Q: What surface does this nanobody cover on its target, a DUF4440 domain-containing protein from Shewanella?

Target: MKPRKIVTLLTGLSLLFSAGQSSLLFAHGDEKHTTEPTAFIGMETAPAKRVQQFHQALKAGDEAIVKQLLTEDVLIYEGGNAERSLADYASHHMGADMAYLKNLTITLKEQQVKVVGDIAISTAISHATGEYKGKQIDSTAMETIVLSKQHDGSWKIIHIHWS

Starting binder: EVQLLESGGGLVQPGGSLRLSCAASGRTIYYAPLAWFRQAPGKERELVSEILMATIIEYADSVKGRFTISRDNSKNTLYLQMNSLKPEDTAVYYCNAESFEGNKELEYWGQGTLVTVSS

Predicted structure:
Amino acid sequence: MKPRKIVTLLTGLSLLFSAGQSSLLFAHGDEKHTTEPTAFIGMETAPAKRVQQFHQALKAGDEAIVKQLLTEDVLIYEGGNAERSLADYASHHMGADMAYLKNLTITLKEQQVKVVGDIAISTAISHATGEYKGKQIDSTAMETIVLSKQHDGSWKIIHIHWS
Amino acid sequence: EVQLLESGGGLVQPGGSLRLSCAASGRTIYYAPLAWFRQAPGKERELVSEILMATIIEYADSVKGRFTISRDNSKNTLYLQMNSLKPEDTAVYYCNAESFEGNKELEYWGQGTLVTVSS
């Protein structure tokens, strides 16, 4: 066995952010304004629910559900690299994502989902905190997911960009 | 399967520099933990530097400021630039990578490359 030299863990009590829920917004005469952007848009749509299922499956390590949510020819771009099929993503990158996310607290800071015909685009910002491989994690991630409506009416992910 | 091949070791005088390379074959190592370890004669293997999730970089205190870990994704290669070398840096340096086959985590080691820092 090859022990990693472990840096001393300094786990401070970080700010507690729940899994992303928008605050309560109550009935008032509201208008769309460009000066005060809304952090959560389109969350009730079917594509948004598929993105939520994808995030949950990755964090839970549920390989079968992740594979059901992606097309066979999905494109995944991250950090100067790309996978161009589900098989390619599943061969290495998916396991790395699952191992990374498993014990982290992920807080959704914003998500906007726009549906245009048979295409949906989800953009999100999230914050990850916790420990991975003996290191404290405190990072912000940006995500774009494109979904396509399938012939059977279901939505599947056809493209992901993570940064 | 992943195979790791280190190169770039050798004999160098104190204060000198060396650049180690670890070429990976078989599959990409980009998103997995990547590390350099070293083992001096009579000592246990110790972590020198690592990259986690492509962007999280750590160094052992004894090498911080002198060593720089990096990678080139197009060549599937991990590097260690070693500057201001000291006799206590003398060791066999090993490349380490983890890979995933589905949910299965696998660990790979190179054969090592010897660095000797001596006058």
């Amino acid at each position: 066995m090859k022990p990693r030299k472990i840096v001393t863990l300094l786990t401070g009590l970080s700010l507690l952010f729940s899994a992303g829920q928008s605050s309560l917004l109550f009935a008032h005469g509201d208008e769309k304004h460009t000066t005060e952007p809304t952090a959560f848009i389109g969350m009730e749509t079917a594509p948004a629910k598929r993105v939520q299922q994808f995030h949950q499956a990755l964090k839970a390590g549920d390989e079968a559900i992740v594979k059901q949510l992606l097309t066979e020819d999905v494109l995944i771009y991250e950090g100067g690299n790309a996978e161009r099929s589900l098989a390619d993503y599943a061969s290495h990158h998916m396991g790395a994502d699952m191992a990374y996310l498993k014990n982290l607290t992920i807080t959704l800071k914003e998500q906007q989902v726009k549906v245009v015909g048979d295409i949906a685009i989800s953009t999100a910002i999230s914050h990850a905190t916790g420990e991975y491989k003996g290191k404290q994690i405190d990072s912000t991630a940006m995500e774009t997911i494109v979904l396509s409506k399938q012939h059977d009416g279901s939505w599947k992910i056809i493209h992901i960009h993570w940064s | 399967e992943v195979q790791l091949l280190e190169s770039g070791g050798g004999l160098v005088q104190p204060g000198g520099s060396l650049r180690l390379s670890c070429a990976a074959s078989g599959r990409t190592i980009y998103y997995a933990p990547l590390a350099w370890f070293r083992q001096a004669p009579g000592k246990e293997r110790e972590l020198v530097s690592e990259i986690l999730m492509a962007t999280i970089i750590e160094y052992a205190d004894s090498v911080k400021g002198r060593f720089t870990i990096s990678r080139d994704n197009s060549k599937n290669t991990l590097y260690l630039q070693m500057n201001s070398l000291k006799p206590e840096d003398t060791a066999v340096y090993y490349c380490n990578a983890e890979s995933f086959e589905g949910n299965k985590e696998l660990e790979y080691w190179g054969q090592g490359t010897l660095v000797t820092v001596s006058s």

A: Numbering each chain sequentially, CDR1 lies against target Glu78, Asn81 and His92, CDR3 covers the helical stretch from His92 to Ala99 and reaches Lys133, and CDR2 meets Tyr100, Tyr132 and Lys135. Every structure and binding outcome here is a prediction, with no measurement behind it.

Q: Give me a call on the binder edits Tyr30→Met/Ile56→Val/Asn103→Tyr: keep, cut, or indifferent?

A: Indifferent; predicted binding is about flat, so the starting design stays. In a shifted pose, Met30 loses most of tyrosine's contact with target Asn81, while Tyr103 gains packing against target Met98. These may offset each other.

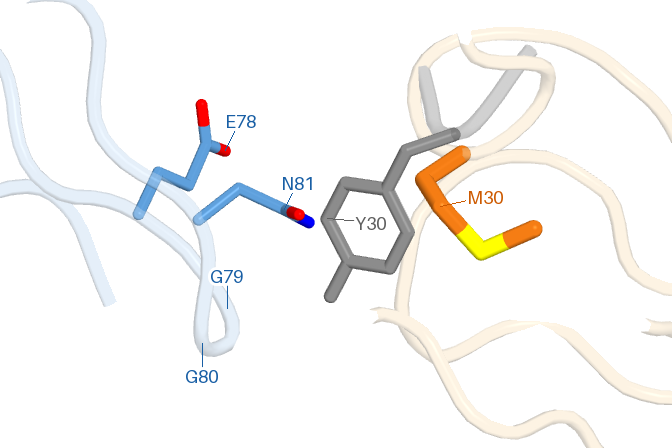
Tyr30→Met near target Glu78 and Asn81, with the old side chain gray, the new one orange and target residues blue. Here and below, any dashes link polar atoms that lie close in one sampled model; some don't hold up in repeat predictions, and the text doesn't count them.

Q: If Ile29→Lys/Tyr30→Arg/Tyr31→Phe/Phe100→Tyr were made, would binding suffer?

A: Yes, predicted binding suffers. Binder Tyr31 loses the hydroxyl that probably bonds to target Glu78's backbone, and Phe100's helix-facing ring becomes more polar. No reliable pose emerges to show which edit matters.

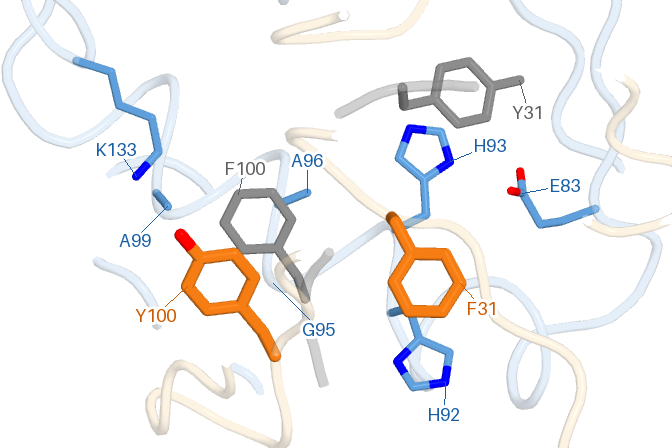
Phe100→Tyr/Tyr31→Phe with target Glu83, His92 and Ala96.

Q: Describe the binding consequence of Phe100→Trp/Asn103→Glu/Glu105→Asp.

A: Decline, as predicted, with the placement uncertain. Tryptophan may crowd target Gly95 and Ala96, and the shorter Asp105 may miss the salt bridge to target Lys133.

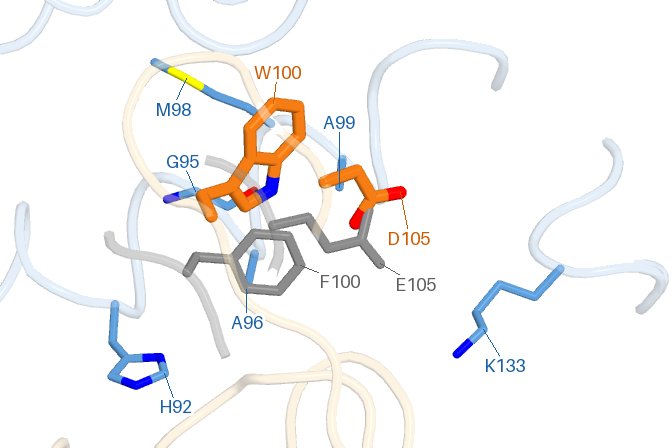
Phe100→Trp/Glu105→Asp with target Gly95, Ala96 and Lys133.

Q: Is Ile29→Val/Glu58→Asp/Asn103→Leu a poorer binder than the best design so far?

A: No, it is predicted to bind better, and these edits carry forward. Asp58 adds a salt bridge to target Lys135, and Leu103 rests against target Glu63, which asparagine only grazes. The pose shifts, bonding the backbones of binder Gly102 and target Ser91. No edit can take sole credit.

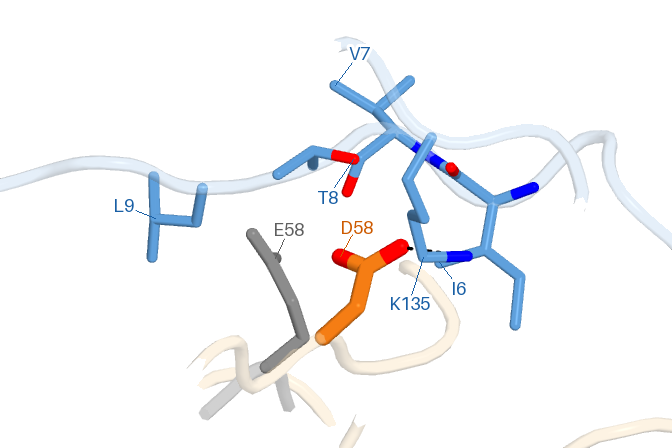
Glu58→Asp with target Lys135.

Q: Should Arg27→Val/Leu52→Lys/Met53→Pro be avoided?

A: Yes, predicted binding drops sharply, with no dependable pose. Lys52 may be repelled by target Lys133 and Lys135, where leucine packs, and proline may disrupt Met53's backbone hydrogen bonds to target Ser18 and Ala19.

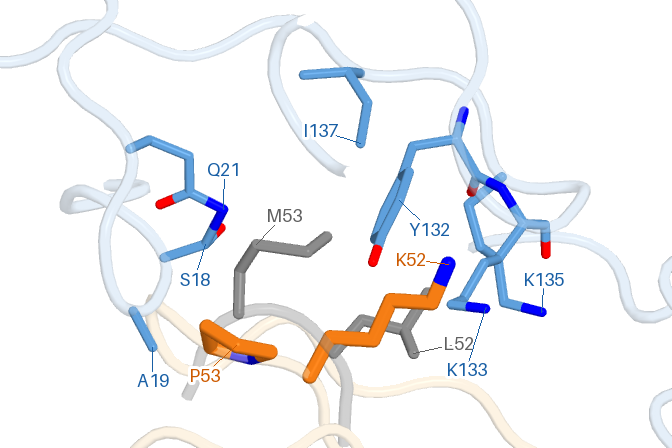
Met53→Pro/Leu52→Lys laid onto the earlier pose, with target Ser18, Ala19, Lys133 and Lys135.

Q: I'm thinking about Arg27→Tyr/Ile57→Phe/Glu101→Lys. Worth it?

A: Probably not; binding is predicted to fall steeply. Binder Arg27 lies against target His92, while the other two positions hardly engage. With the new pose unresolved, the contacts don't explain so large a loss.

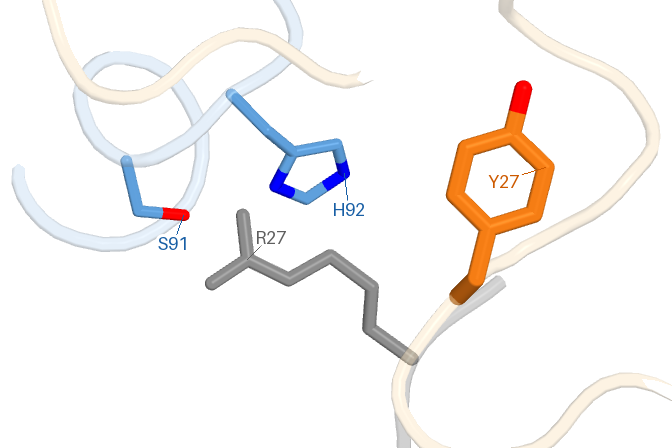
Arg27→Tyr laid onto the earlier pose, with target Ser91 and His92.

Q: Your call on Thr28→Gln/Tyr30→Leu/Phe100→Leu: keep, cut, or indifferent?

A: Cut; modelled binding worsens greatly, and the docking is unclear. Leucine may poorly replace the flat rings of binder Tyr30, against target Gly79 and Asn81, and binder Phe100, against the helix.

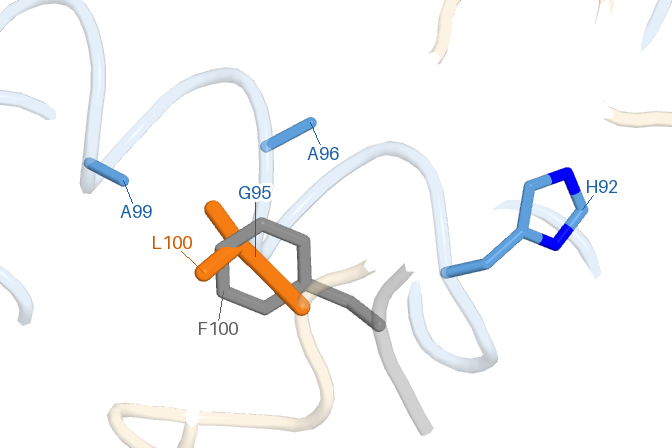
Phe100→Leu laid onto the earlier pose, with target His92, Gly95, Ala96 and Ala99.

Q: Would binding suffer with Tyr30→His/Glu98→Trp/Phe100→Ser?

A: Yes, severely in the prediction, which yields no trustworthy pose. Tryptophan cannot keep binder Glu98's salt bridge to target Lys133, and serine is probably too small to cover the helix.

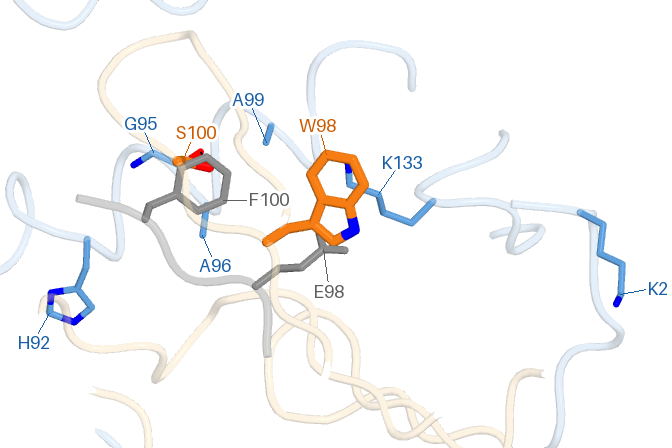
Phe100→Ser/Glu98→Trp with target His92, Ala96 and Lys133.

Q: A verdict on the effect of Asp58→Ser/Tyr59→Met/Leu103→Tyr?

A: Decline, and a large one is predicted. Ser58 lacks the charge that pairs with target Lys135, and Tyr103 may fit poorly at target Glu63, though the new geometry is uncertain.

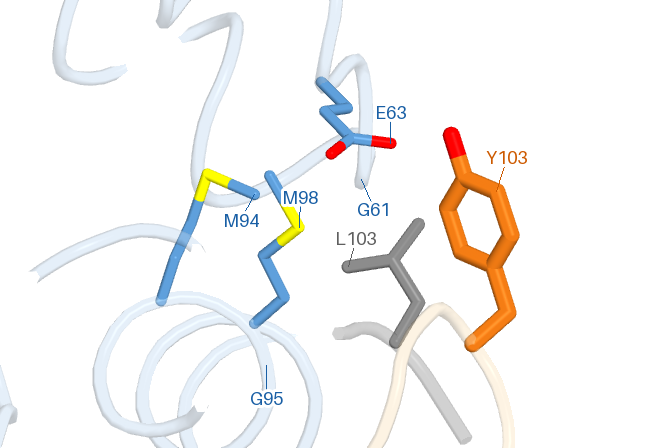
Leu103→Tyr laid onto the earlier pose, with target Glu63 and Met98.

Q: Is Tyr30→Asn/Tyr31→Gly/Asp58→Gln a poorer binder?

A: Yes, it is computed to be far poorer, without a settled pose. The likely costs are two lost rings around target Asn81, a hydrogen bond to target Glu83 and the bridge to target Lys135.

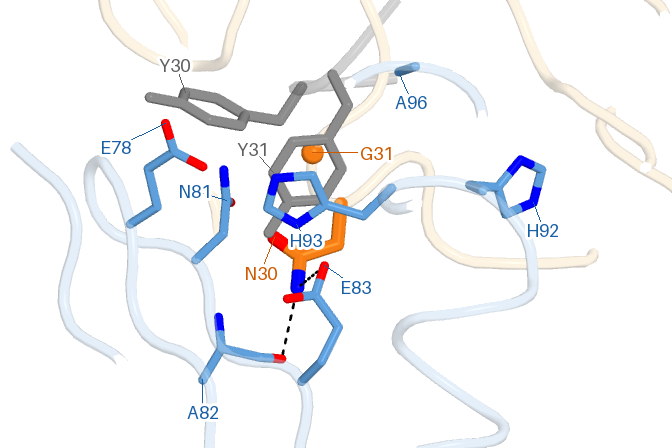
Tyr31→Gly/Tyr30→Asn with target Asn81, Glu83 and His93.

Q: Should Tyr31→Phe/Met53→Arg/Thr55→Asn be avoided?

A: No, it boosts predicted binding greatly and becomes the best design so far. In a shifted pose, Arg53 keeps methionine's contact with target Tyr100, forms salt bridges to target Glu78 and Asp97, and bonds to target Ala96's backbone. Phe31 loses the bond to target Glu83 but still meets His92 and His93, while Asn55 sits free. Charge pairing plausibly helps, though the edits come together.

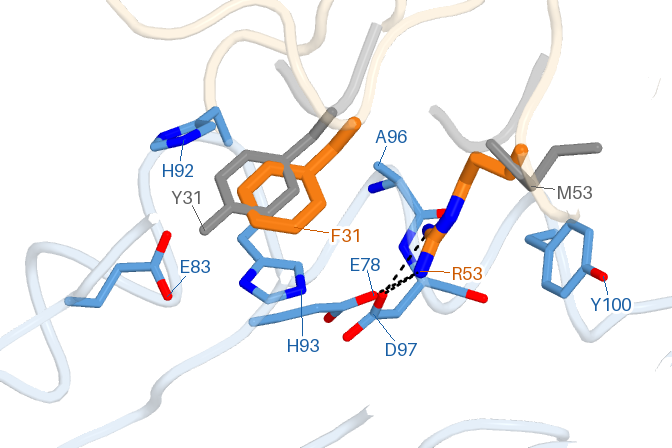
Tyr31→Phe/Met53→Arg with target Glu78, His93, Asp97 and Tyr100.

Q: Is Pro33→Phe/Leu52→Asp/Ala54→Phe worth making?

A: Probably not; a steep fall is predicted. Phe54 gains target Tyr100, but the binder shifts, Phe33 leaves target Lys133, and Asp52 loses target Tyr132 and Lys135. Leucine's nonpolar packing may matter more there than an opposite charge.

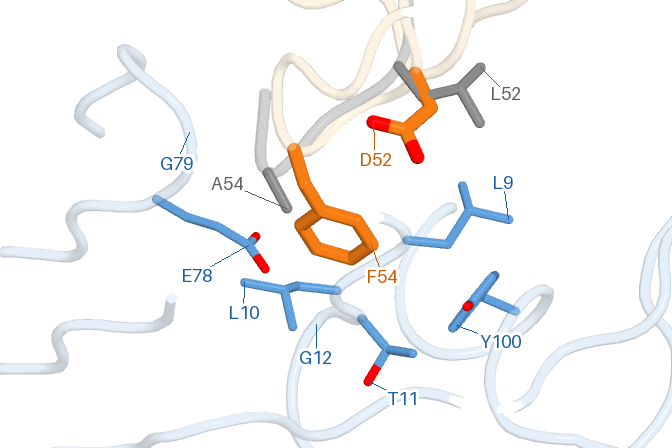
Ala54→Phe/Leu52→Asp with target Glu78 and Tyr100, the old binder laid onto the new pose.

Q: Keep, cut, or indifferent on Tyr30→Phe/Arg53→Gly/Ile57→Val?

A: Cut; expected binding is far worse. Gly53 forfeits the salt bridges to target Glu78 and Asp97 and the packing against Tyr100, probably leaving that patch uncovered. Phe30 also disengages as the pose moves.

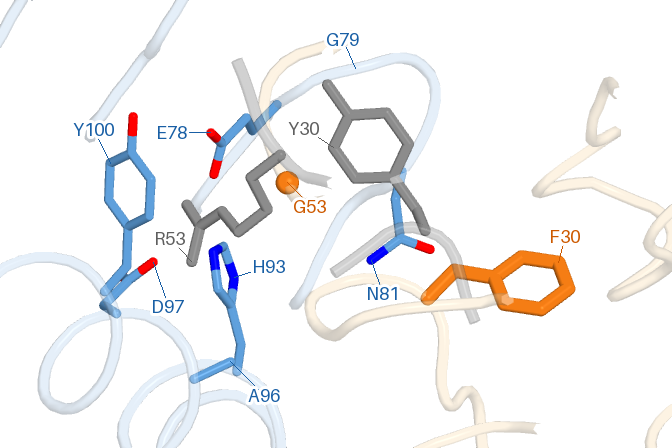
Arg53→Gly/Tyr30→Phe with target Glu78, Asp97 and Tyr100.

Q: If Ala32→Asn/Leu52→Ile/Arg53→Met were made, would binding suffer?

A: Yes, predicted binding suffers badly. Ile52 keeps leucine's partners and adds target Tyr100, but Met53 lacks arginine's salt bridges, and the shifted pose separates binder Thr28 from target Asn81. Those losses may outweigh the added packing.

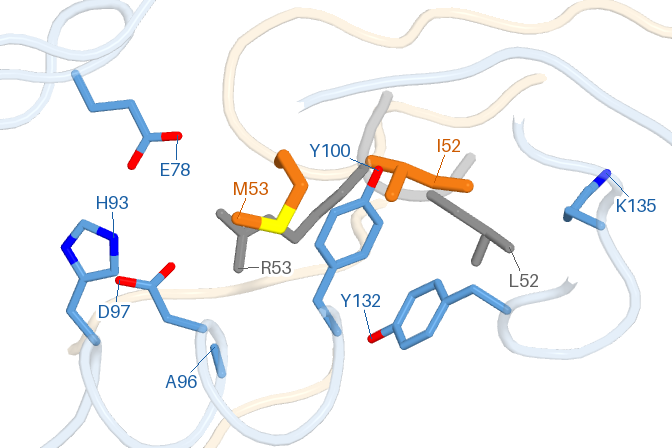
Arg53→Met/Leu52→Ile with target Glu78, Asp97, Tyr100 and Tyr132.

Q: Describe Tyr30→Phe/Phe31→Leu/Leu52→Glu/Phe100→Pro.

A: Decline, predicted to be large, with no credible pose. Binder positions 31 and 100 lose their rings beside target His92, and proline may distort CDR3.

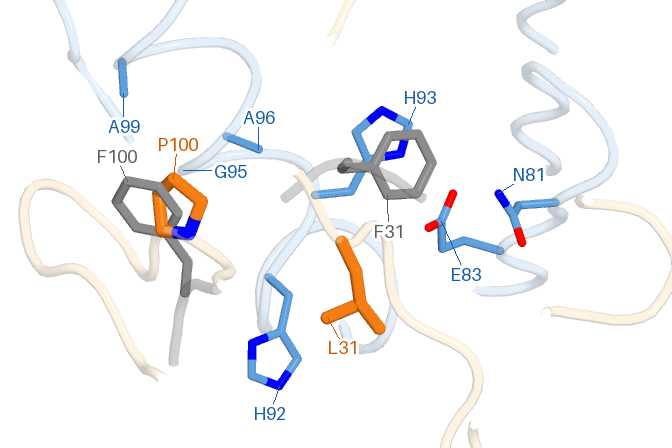
Phe100→Pro/Phe31→Leu with target Asn81, His92 and Ala96.

Q: Is Tyr30→Thr/Ile57→Leu/Tyr59→Gln poorer than the best design so far?

A: Yes, it is modelled as a poorer binder. The smaller Thr30 trades target Glu78 and Gly79 for Asn81, while binder Thr28 loses its hydrogen bond there. That rearrangement may be the cost, since the other edited positions scarcely reach the target.

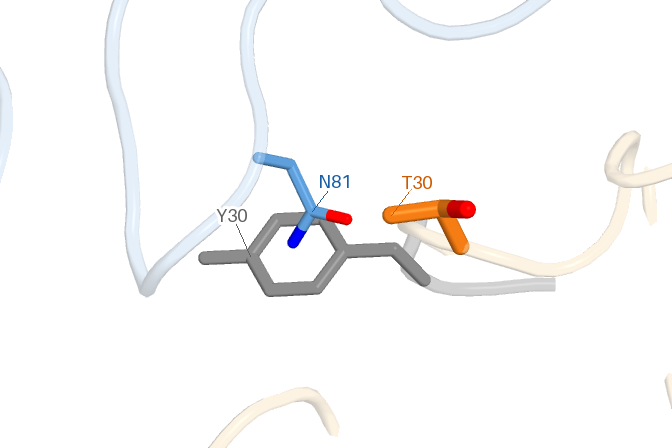
Tyr30→Thr with target Asn81, the old binder laid onto the new pose.

Q: Should Pro33→Val/Glu50→Ile/Arg53→Met/Asn55→Thr be avoided?

A: No, it boosts predicted binding, and the edits are kept. Val33 leaves target Lys133, and binder positions 50 and 53 lose their salt bridges. In the new pose, however, Met53 lies against target Ala96, Asp97 and Tyr100, Thr55 meets target Glu78 and Ser163, and binder Tyr30 hydrogen-bonds to Glu78. Since Arg53→Met also appears in a far poorer variant, its value seems to depend on the accompanying edits.

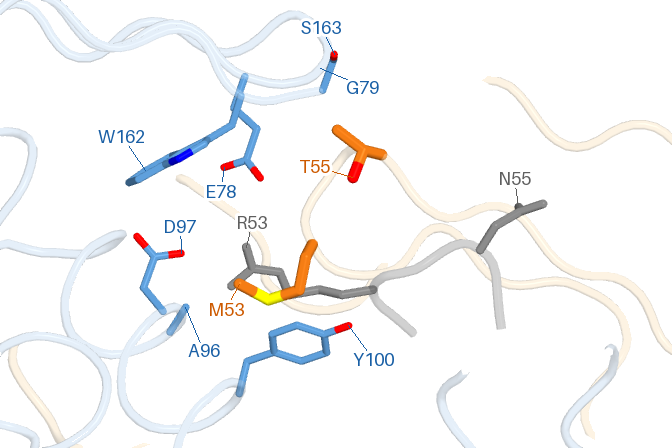
Arg53→Met/Asn55→Thr with target Glu78, Asp97, Tyr100 and Ser163.

Q: Which design is best overall?

A: That one, predicted to bind far better than the start. It carries Ile29→Val/Tyr31→Phe/Pro33→Val/Glu50→Ile/Glu58→Asp/Asn103→Leu, with Met53 and Thr55 restored.

Final binder: EVQLLESGGGLVQPGGSLRLSCAASGRTVYFAVLAWFRQAPGKERELVSIILMATIIDYADSVKGRFTISRDNSKNTLYLQMNSLKPEDTAVYYCNAESFEGLKELEYWGQGTLVTVSS

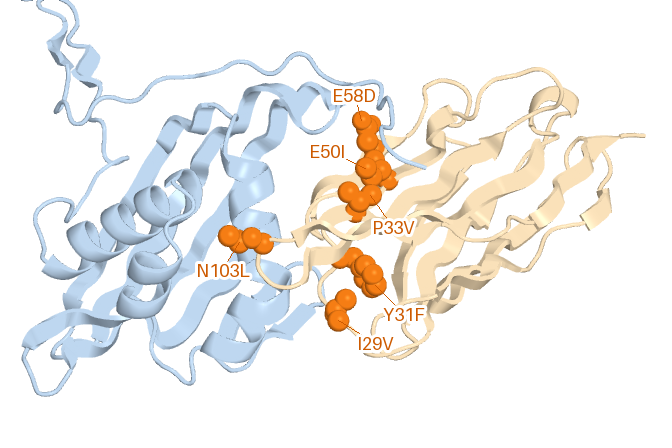
The final complex, target pale blue and binder pale orange, with side chains that differ from the start as orange spheres.

Q: What does this target want from a binder?

A: The predictions favor Phe100 against the small residues of the target's helix, Tyr30 reaching target Glu78 and His92, and Leu52 against target Tyr100 and Tyr132. They favor acidic Asp58 and Glu105 opposite target Lys135 and Lys133, and Leu103 beside target Glu63. Binder position 53 suits a long side chain: arginine for charge pairing or methionine for packing, depending on its surroundings.

They disfavor replacing binder Phe100, putting a charge at 52, removing the charge at 58, losing the ring at 31, or placing glycine or proline at 53. Every variant combines edits, so each of these preferences is an inference.